# Substitutions in a nanobody directed at HPr

The target was the bacterial phosphocarrier protein HPr.

Target sequence: MSEISQTVKITYESGLHARASTEFVRLAQRFEAEIKVSRSDGIGVDGKSIIAVMTLGAQLGDEIVIETVGSDAAEALEALIQLVRLDFHGV

Starting nanobody, numbered sequentially along the chain: EVQLVESGGGVVQPGGSLRLSCAASGFTISKYVLYWYRQAAGIERELIASISFKDITLYVDSVKGRFTISRDNSENTMYLQMNSLRAEDTGLYYCTAKKLTRSNVFTLEGAYWGQGTLVTVSS

Computed backbone of the complex, before any changes:
């Protein structure tokens, strides 16, 4: 399966803090795909690890890159991008 | 011929409930990501809810807890249960179906659209 990726800007006022990171990881864990998340200039971290995602330190206005690989990679990427655009359900 | 037909819209008072339906023909919804969009007068169409073919649901904050998206693959139909309606929920509600491809993950390119059903919340 080919890898796919998308850059998305954080619009959530609190950024990718603990609660938002938890929502992200909870969603990511529902997919079989491997998921990596990075800041634009950083090394990708495991998108299914709360600690790894929190460590990114992404804040309001920062961009992150979400990369997915696997049988459900397209669905995973679409869902995670939409979660970010929906400000992590306002948590 | 591919069609999505919304129904269930109407006039309701604040605090009321409506259930919207989106019946699909010409394709099988089980392999599609399904969406509800809302367009109020003078405002851009906004995504309010989605449901994947694995039944993963997402909601915009303003409707979370009040609206429930669901699908019934055996009836080839998607639903939106709307409770605790507010005046700001007034608008045209569109259902949308997209089969994900590598090129359309971030866009509505290739998506099917319904014609919309009007919801008016007024006292």
């Amino acid at each position: 399966m080919s890898e796919i990726s998308q850059t998305v800007k954080i619009t959530y006022e609190s950024g990718l803090h603990a609660r938002a990171s938890t929502e992200f990881v909870r969603l990511a864990q529902r997919f079989e795909a491997e998921i990596k998340v990075s800041r634009s200039d950083g090394i990708g971290v495991d998108g299914k690890s709360i600690i790894a995602v929190m460590t990114l330190g992404a804040q309001l206005g920062d961009e992150i890159v979400i990369e997915t690989v696997g049988s459900d990679a397209a669905e995973a990427l679409e869902a995670l991008i939409q979660l970010v655009r929906l400000d992590f359900h306002g948590v | 011929e591919v069609q999505l037909v919304e129904s269930g819209g109407g006039v309701v008072q604040p605090g009321g409930s409506l259930r919207l339906s989106c019946a699909a023909s010409g394709f099988t919804i089980s392999k599609y990501v399904l969406y509800w969009y809302r367009q109020a007068a003078g405002i851009e169409r906004e995504l309010i809810a989605s449901i994947s073919f694995k039944d993963i649901t997402l909601y915009v904050d303003s409707v979370k807890g009040r609206f429930t998206i669901s699908r019934d693959n055996s009836e080839n139909t998607m639903y939106l249960q709307m409770n605790s309606l507010r005046a700001e929920d007034t608008g045209l509600y569109y259902c949308t179906a997209k089969k994900l491809t590598r090129s359309n993950v971030f866009t509505l390119e290739g998506a099917y659209w319904g014609q919309g059903t009007l919801v008016t919340v007024s006292s």

All structures and effects on binding were inferred from computational predictions, and none was measured.

## 1. Tyr59

Changing nanobody tyrosine 59 to histidine, in CDR2, weakened predicted binding. Neither this mutant nor the starting design could be placed reliably on HPr, so contacts offered no explanation. The starting design remained the baseline.

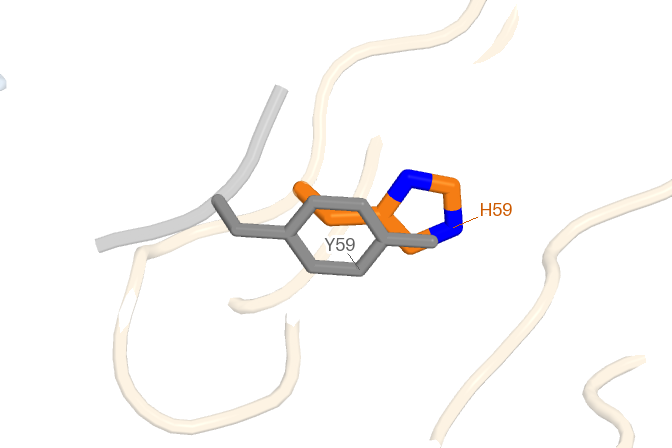
Tyrosine 59 (gray) to histidine (orange), with no HPr residue (blue in close-ups) near enough to draw. In every panel, a dashed line is a polar contact in that particular model; some don't hold up in repeat predictions, and the text doesn't count them.

## 2. Tyr35 and Leu58

Together, tyrosine 35 to isoleucine in CDR1 and leucine 58 to serine in CDR2 were predicted to destabilize the complex. Both side chains became smaller, but the binding geometry was too uncertain to identify any lost contact.

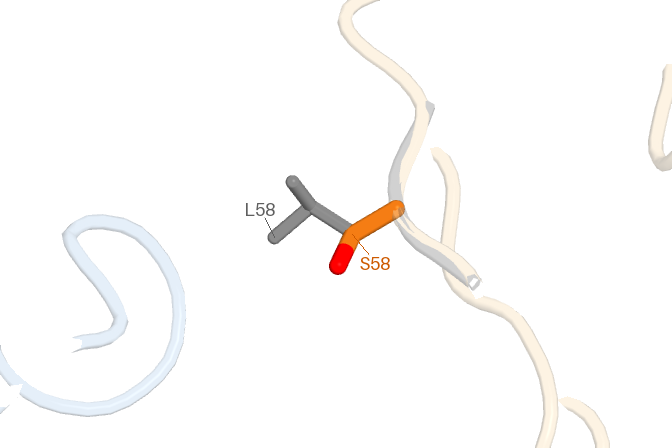
Leucine 58 to serine, with the baseline superposed on the mutant and no HPr residue within drawing range.

## 3. Leu100 and Val105

Predicted binding was weaker with two CDR3 substitutions, leucine 100 to glutamine and valine 105 to lysine. Hydrophobic side chains gave way to a polar and a charged one, and the interface remained ill defined.

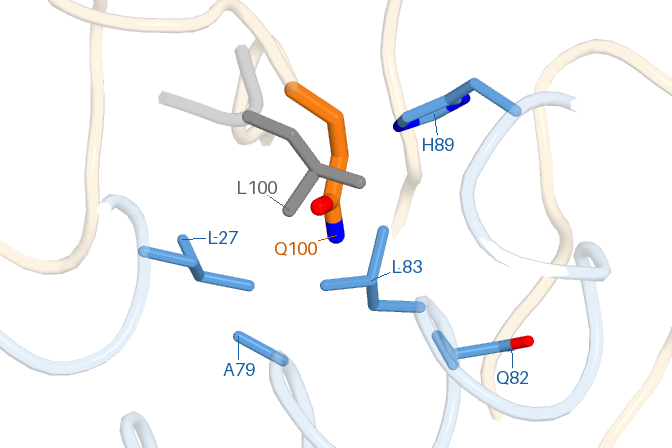
Leucine 100 to glutamine near HPr Leu27, Ala79, Gln82, Leu83 and His89, with the baseline superposed on the mutant.

## 4. Asp55 and Ala111

A mutant combining aspartate 55 to glycine in CDR2 with alanine 111 to leucine in CDR3 had weaker predicted binding. It lost a negative charge and gained hydrophobic bulk, but no dependable structure linked either change to the outcome.

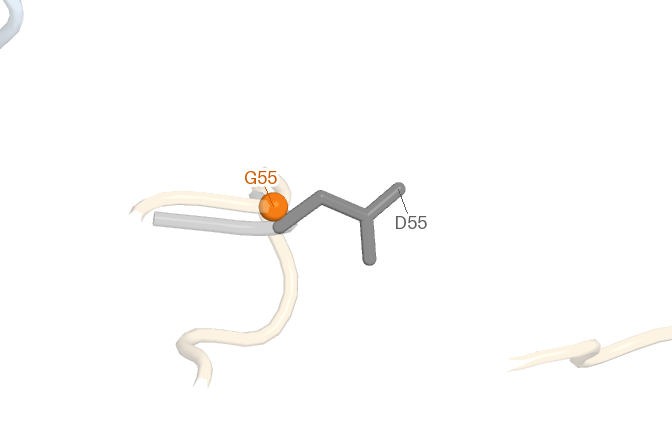
Aspartate 55 to glycine, with no HPr residue close enough to show.

## 5. Ser52

Changing serine 52 to aspartate in CDR2 was predicted to destabilize the complex. The surroundings of the new carboxylate could not be established, and the starting design was kept.

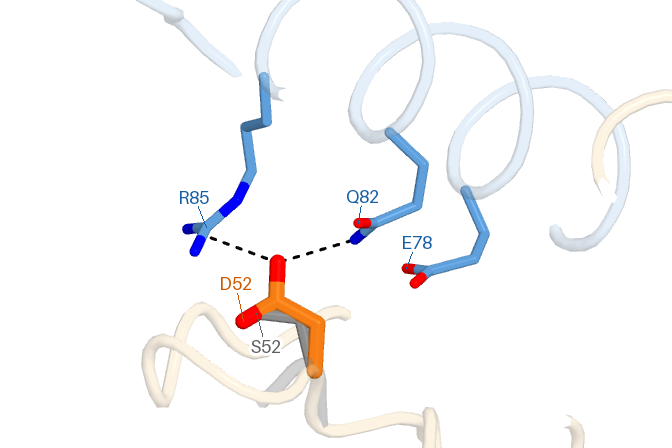
Serine 52 to aspartate near HPr Glu78, Gln82 and Arg85, with the baseline superposed on the mutant.

## 6. Ser50 and Phe53

Serine 50 to leucine and phenylalanine 53 to serine, both in CDR2, strengthened predicted binding. Unlike the starting design, this mutant adopted a well-defined position on the target. Ser53 hydrogen-bonded to HPr Glu75 through both backbone and side chain, while Leu50 made no consistent target contact.

A small hydroxyl group plausibly suited this acidic helix residue better than a phenyl ring, although the effects of the substitutions were not separated. Both were carried into the new baseline.

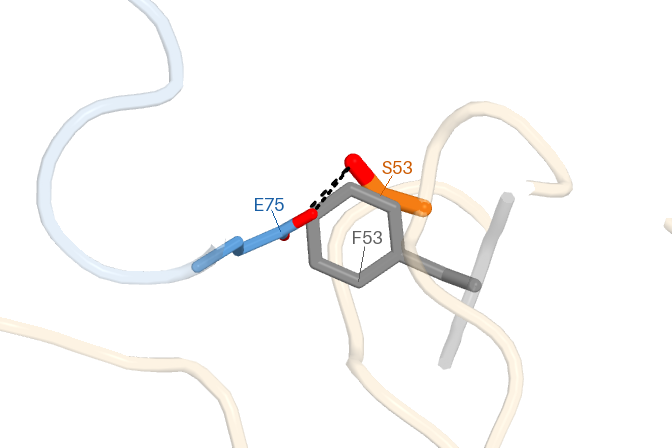
Phenylalanine 53 to serine beside HPr Glu75.

## 7. Ile56 and Tyr59

Predicted binding became much weaker with isoleucine 56 to glutamate and tyrosine 59 to phenylalanine in CDR2. In the baseline, Ile56 rested against HPr Arg30 and Phe31, and Tyr59 shared a main-chain hydrogen bond with HPr Val91. The mutant had no reliable orientation. Since phenylalanine can make the same main-chain bond, placing a charge beside the target's aromatic ring seemed the likelier cause, but this was not tested alone.

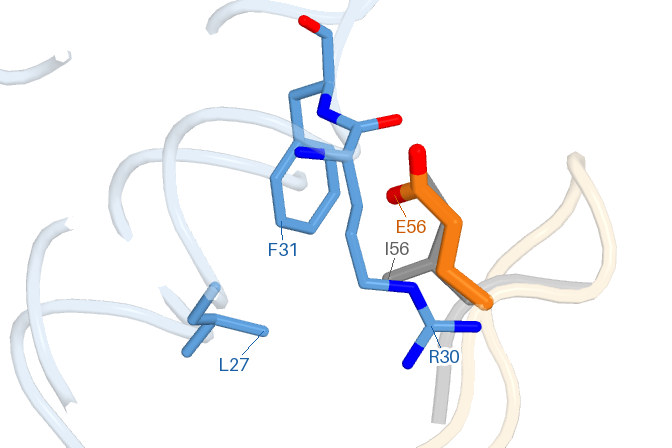
Isoleucine 56 to glutamate near HPr Leu27, Arg30 and Phe31, with the mutant superposed on the baseline.

## 8. Ile56 and Lys98

Isoleucine 56 to tyrosine in CDR2, paired with lysine 98 to asparagine in CDR3, was predicted to destabilize the complex greatly. The defined binding mode was again lost. Neutral asparagine could not reproduce the salt bridge from Lys98 to HPr Glu78, and tyrosine may have fitted poorly where isoleucine had met HPr Arg30 and Phe31.

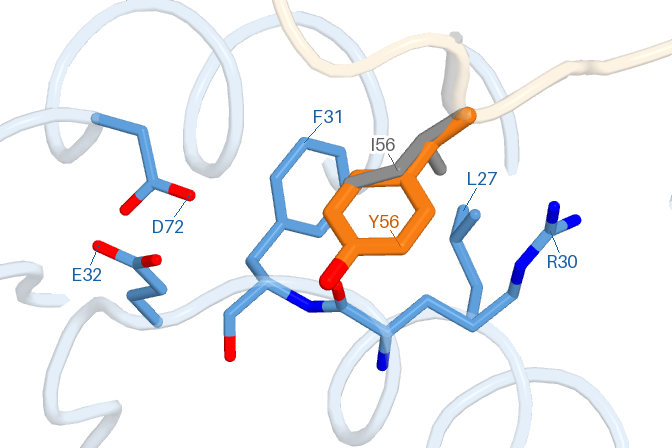
Isoleucine 56 to tyrosine near HPr Leu27, Arg30, Phe31, Glu32 and Asp72, with the mutant superposed on the baseline.

## 9. Phe106

The single CDR3 substitution phenylalanine 106 to glycine made predicted binding much stronger. The ring had contacted HPr Gln6, Leu77, Glu78 and Ile81, whereas the glycine backbone hydrogen-bonded to HPr Glu78 and Arg85. Nanobody Leu50 and Leu58 gained packing against HPr Gln82, and Leu58 also reached HPr His89, although hydrogen bonds to the backbone of HPr His89 and Val91 were lost.

Removing the side chain probably let the loop settle closer to the target helix, suggesting that a residue with extensive contacts can still obstruct a better fit. This mutant became the baseline.

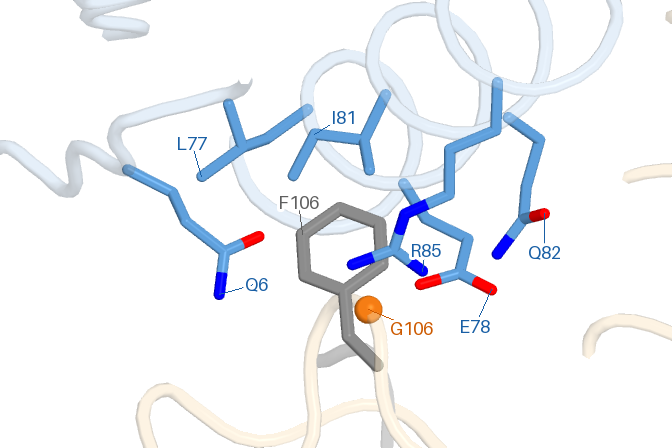
Phenylalanine 106 to glycine among HPr Gln6, Leu77, Glu78, Ile81, Gln82 and Arg85.

## 10. Leu50 and Gly106

Reverting leucine 50 to serine and glycine 106 to phenylalanine was predicted to destabilize the complex severely. Phe106 resumed its earlier packing in place of the backbone bonds to HPr Glu78 and Arg85. Ser50 only grazed HPr Gln82, which also lost contact with nanobody Leu47. The outcome agreed with mutant 9, leaving the contribution of position 50 uncertain.

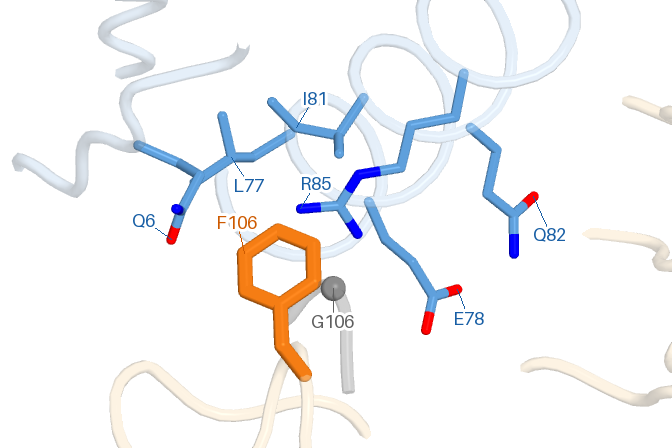
Glycine 106 to phenylalanine among HPr Gln6, Leu77, Glu78, Ile81, Gln82 and Arg85.

## 11. Val33 and Leu100

Valine 33 to leucine in CDR1 and leucine 100 to valine in CDR3 were together predicted to stabilize the complex greatly. Val33 had touched HPr Glu75; the longer Leu33 reached Glu78 as well and made a backbone hydrogen bond to Glu75. Val100 kept the contacts with HPr Ala74 and Glu78 but released Glu75. Elsewhere, nanobody Leu50 gained packing against HPr Ala79, and Lys54 formed a salt bridge with HPr Glu32, while Leu58 and Tyr59 lost contacts with HPr His89.

Positions 33 and 100 faced the same stretch of helix, so lengthening one while shortening the other may have improved their joint fit. Both substitutions entered the baseline.

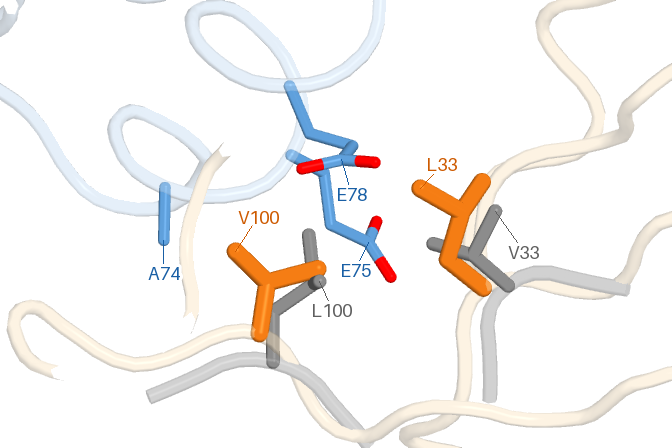
Valine 33 to leucine and leucine 100 to valine beside HPr Ala74, Glu75 and Glu78.

## 12. Tyr59 and Arg102

With tyrosine 59 to tryptophan in CDR2 and arginine 102 to phenylalanine in CDR3, predicted binding was weaker. Position 59 traded its main-chain bond with HPr Val91 for packing and a backbone bond to His89. Phe102 lay against HPr Ser2, Ile4 and Ala74 but lacked the arginine's hydrogen bond to the Glu3 backbone. Nanobody Leu33 and Ser53 also lost their backbone bonds to HPr Glu75. The added packing apparently did not make up for these polar contacts.

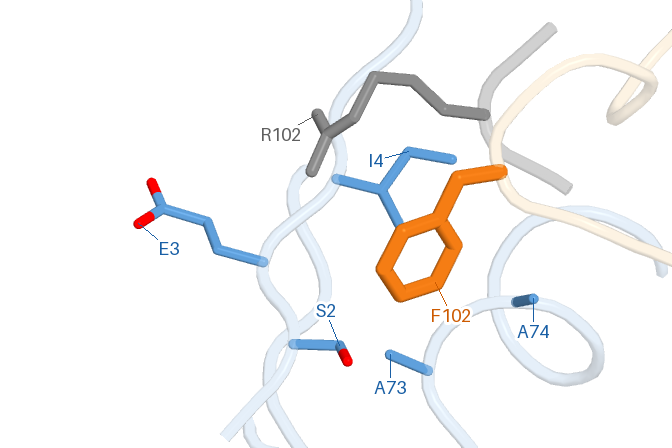
Arginine 102 to phenylalanine near HPr Ser2, Glu3, Ile4, Ala73 and Ala74.

## 13. Ser53 and Val100

Combining serine 53 to tyrosine with valine 100 to leucine weakened predicted binding. Tyr53 leaned on HPr Glu75 without the serine's hydrogen bonds. Leu100 again reached that glutamate, while nanobody Leu33 lost its hold on it. The larger side chains may have crowded this part of the helix.

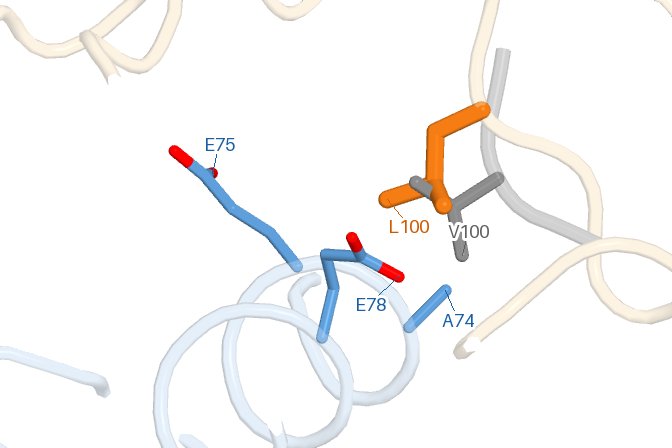
Valine 100 to leucine beside HPr Ala74, Glu75 and Glu78.

## 14. Ser52 and Thr57

A large destabilization was predicted for serine 52 to alanine with threonine 57 to phenylalanine, both in CDR2. Ser52 had packed against HPr Glu75, and the Thr57 backbone had bonded to HPr Arg30. Their replacements made only marginal contact, Ala52 with HPr Ala79 and Phe57 with HPr Gly90 and Val91. HPr Arg30 bonded instead to the backbone of nanobody Asp55, suggesting that CDR2 had shifted.

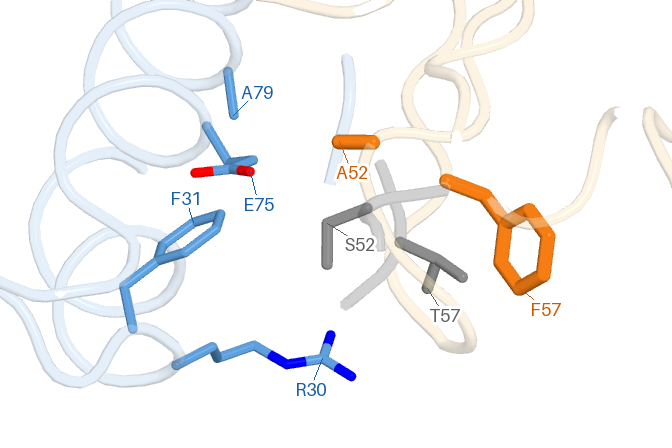
Serine 52 to alanine and threonine 57 to phenylalanine with HPr Arg30, Phe31, Glu75 and Ala79.

## 15. Leu33 and Gly106

The mutant carrying leucine 33 to alanine and glycine 106 to phenylalanine showed much weaker predicted binding. Ala33 scarcely reached HPr Glu75, and Phe106 contacted HPr Gln6 and Ile81 without glycine's backbone bonds. Bulk had apparently been removed where it helped and added where it interfered, though the two effects were not resolved.

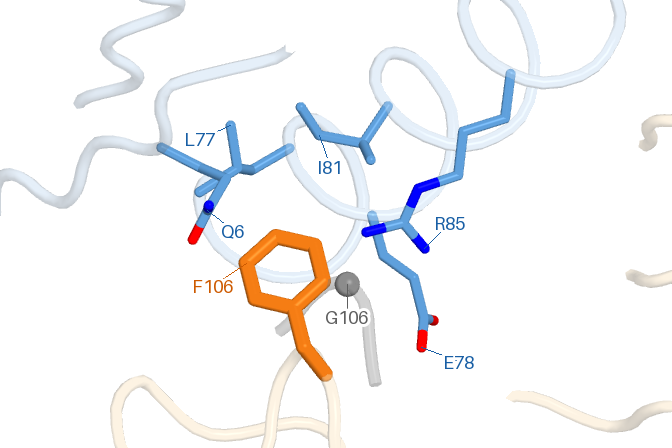
Glycine 106 to phenylalanine near HPr Gln6, Leu77, Glu78, Ile81 and Arg85.

## 16. Thr57 and Val100

Threonine 57 to arginine and valine 100 to leucine were jointly predicted to destabilize the complex. Arg57 lost the backbone bond to HPr Arg30 and merely brushed HPr Val91. As in mutant 13, Leu100 met HPr Glu75 while Leu33 disengaged from it, consistent with competition between the two nanobody leucines.

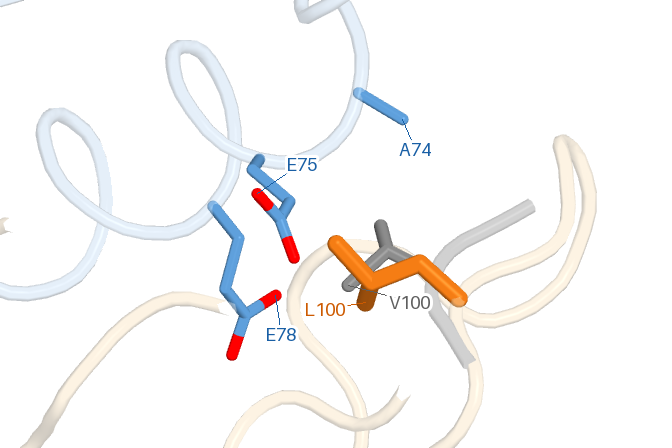
Valine 100 to leucine facing HPr Ala74, Glu75 and Glu78.

## 17. Val100 and Gly106

Predicted binding was far weaker after changing valine 100 to leucine and glycine 106 to tryptophan. Trp106 kept the backbone bond to HPr Glu78 and packed against HPr Ile81 and Arg85, but lost the bond to Arg85. Leu100 once more took the place of Leu33 on HPr Glu75. The result fitted a penalty for aromatic bulk at position 106, without isolating it.

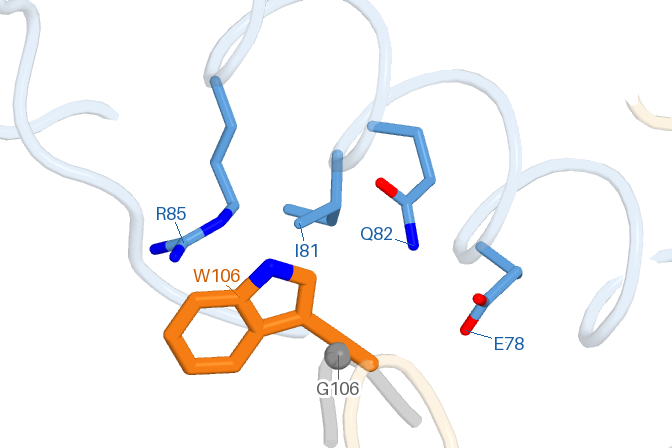
Glycine 106 to tryptophan near HPr Glu78, Ile81, Gln82 and Arg85.

## Final design and predicted preferences

Mutant 11 was the best design, with much stronger predicted binding than the start. It differed from the start in carrying Leu33, Leu50, Ser53, Val100 and Gly106.

Final sequence: EVQLVESGGGVVQPGGSLRLSCAASGFTISKYLLYWYRQAAGIERELIALISSKDITLYVDSVKGRFTISRDNSENTMYLQMNSLRAEDTGLYYCTAKKVTRSNVGTLEGAYWGQGTLVTVSS

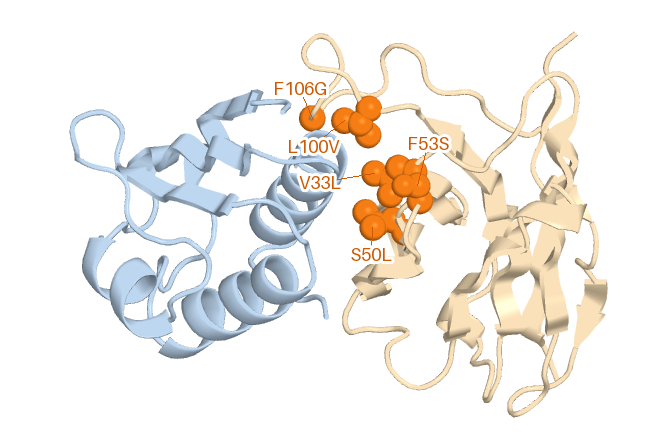
The final complex, with HPr in pale blue, the nanobody in pale orange and the substituted side chains as orange spheres.

The predictions favored a close fit along the HPr helix spanning Ala74 to Leu86. The clearest preference was for glycine at nanobody position 106, whose backbone bonded to HPr Glu78 and Arg85. Paired substitutions supported a small hydrogen-bonding residue at 53 facing HPr Glu75, leucine at 33 with the shorter valine at 100, and leucine at 50 over HPr Ala79 and Gln82.

The favored design also kept a positive charge at 98 opposite HPr Glu78, an aliphatic residue at 56 against HPr Arg30 and Phe31, and arginine at 102 bonded to the HPr Glu3 backbone. Nanobody Thr57 and Tyr59 supplied backbone bonds to HPr Arg30 and Val91, respectively.

The predictions disfavored aromatic bulk at 106 and, less certainly because the substitutions came in pairs, glutamate or tyrosine at 56 and larger side chains at 53, 57 and 100. Extra packing was generally unfavorable when it came at the expense of hydrogen bonds to the HPr helix.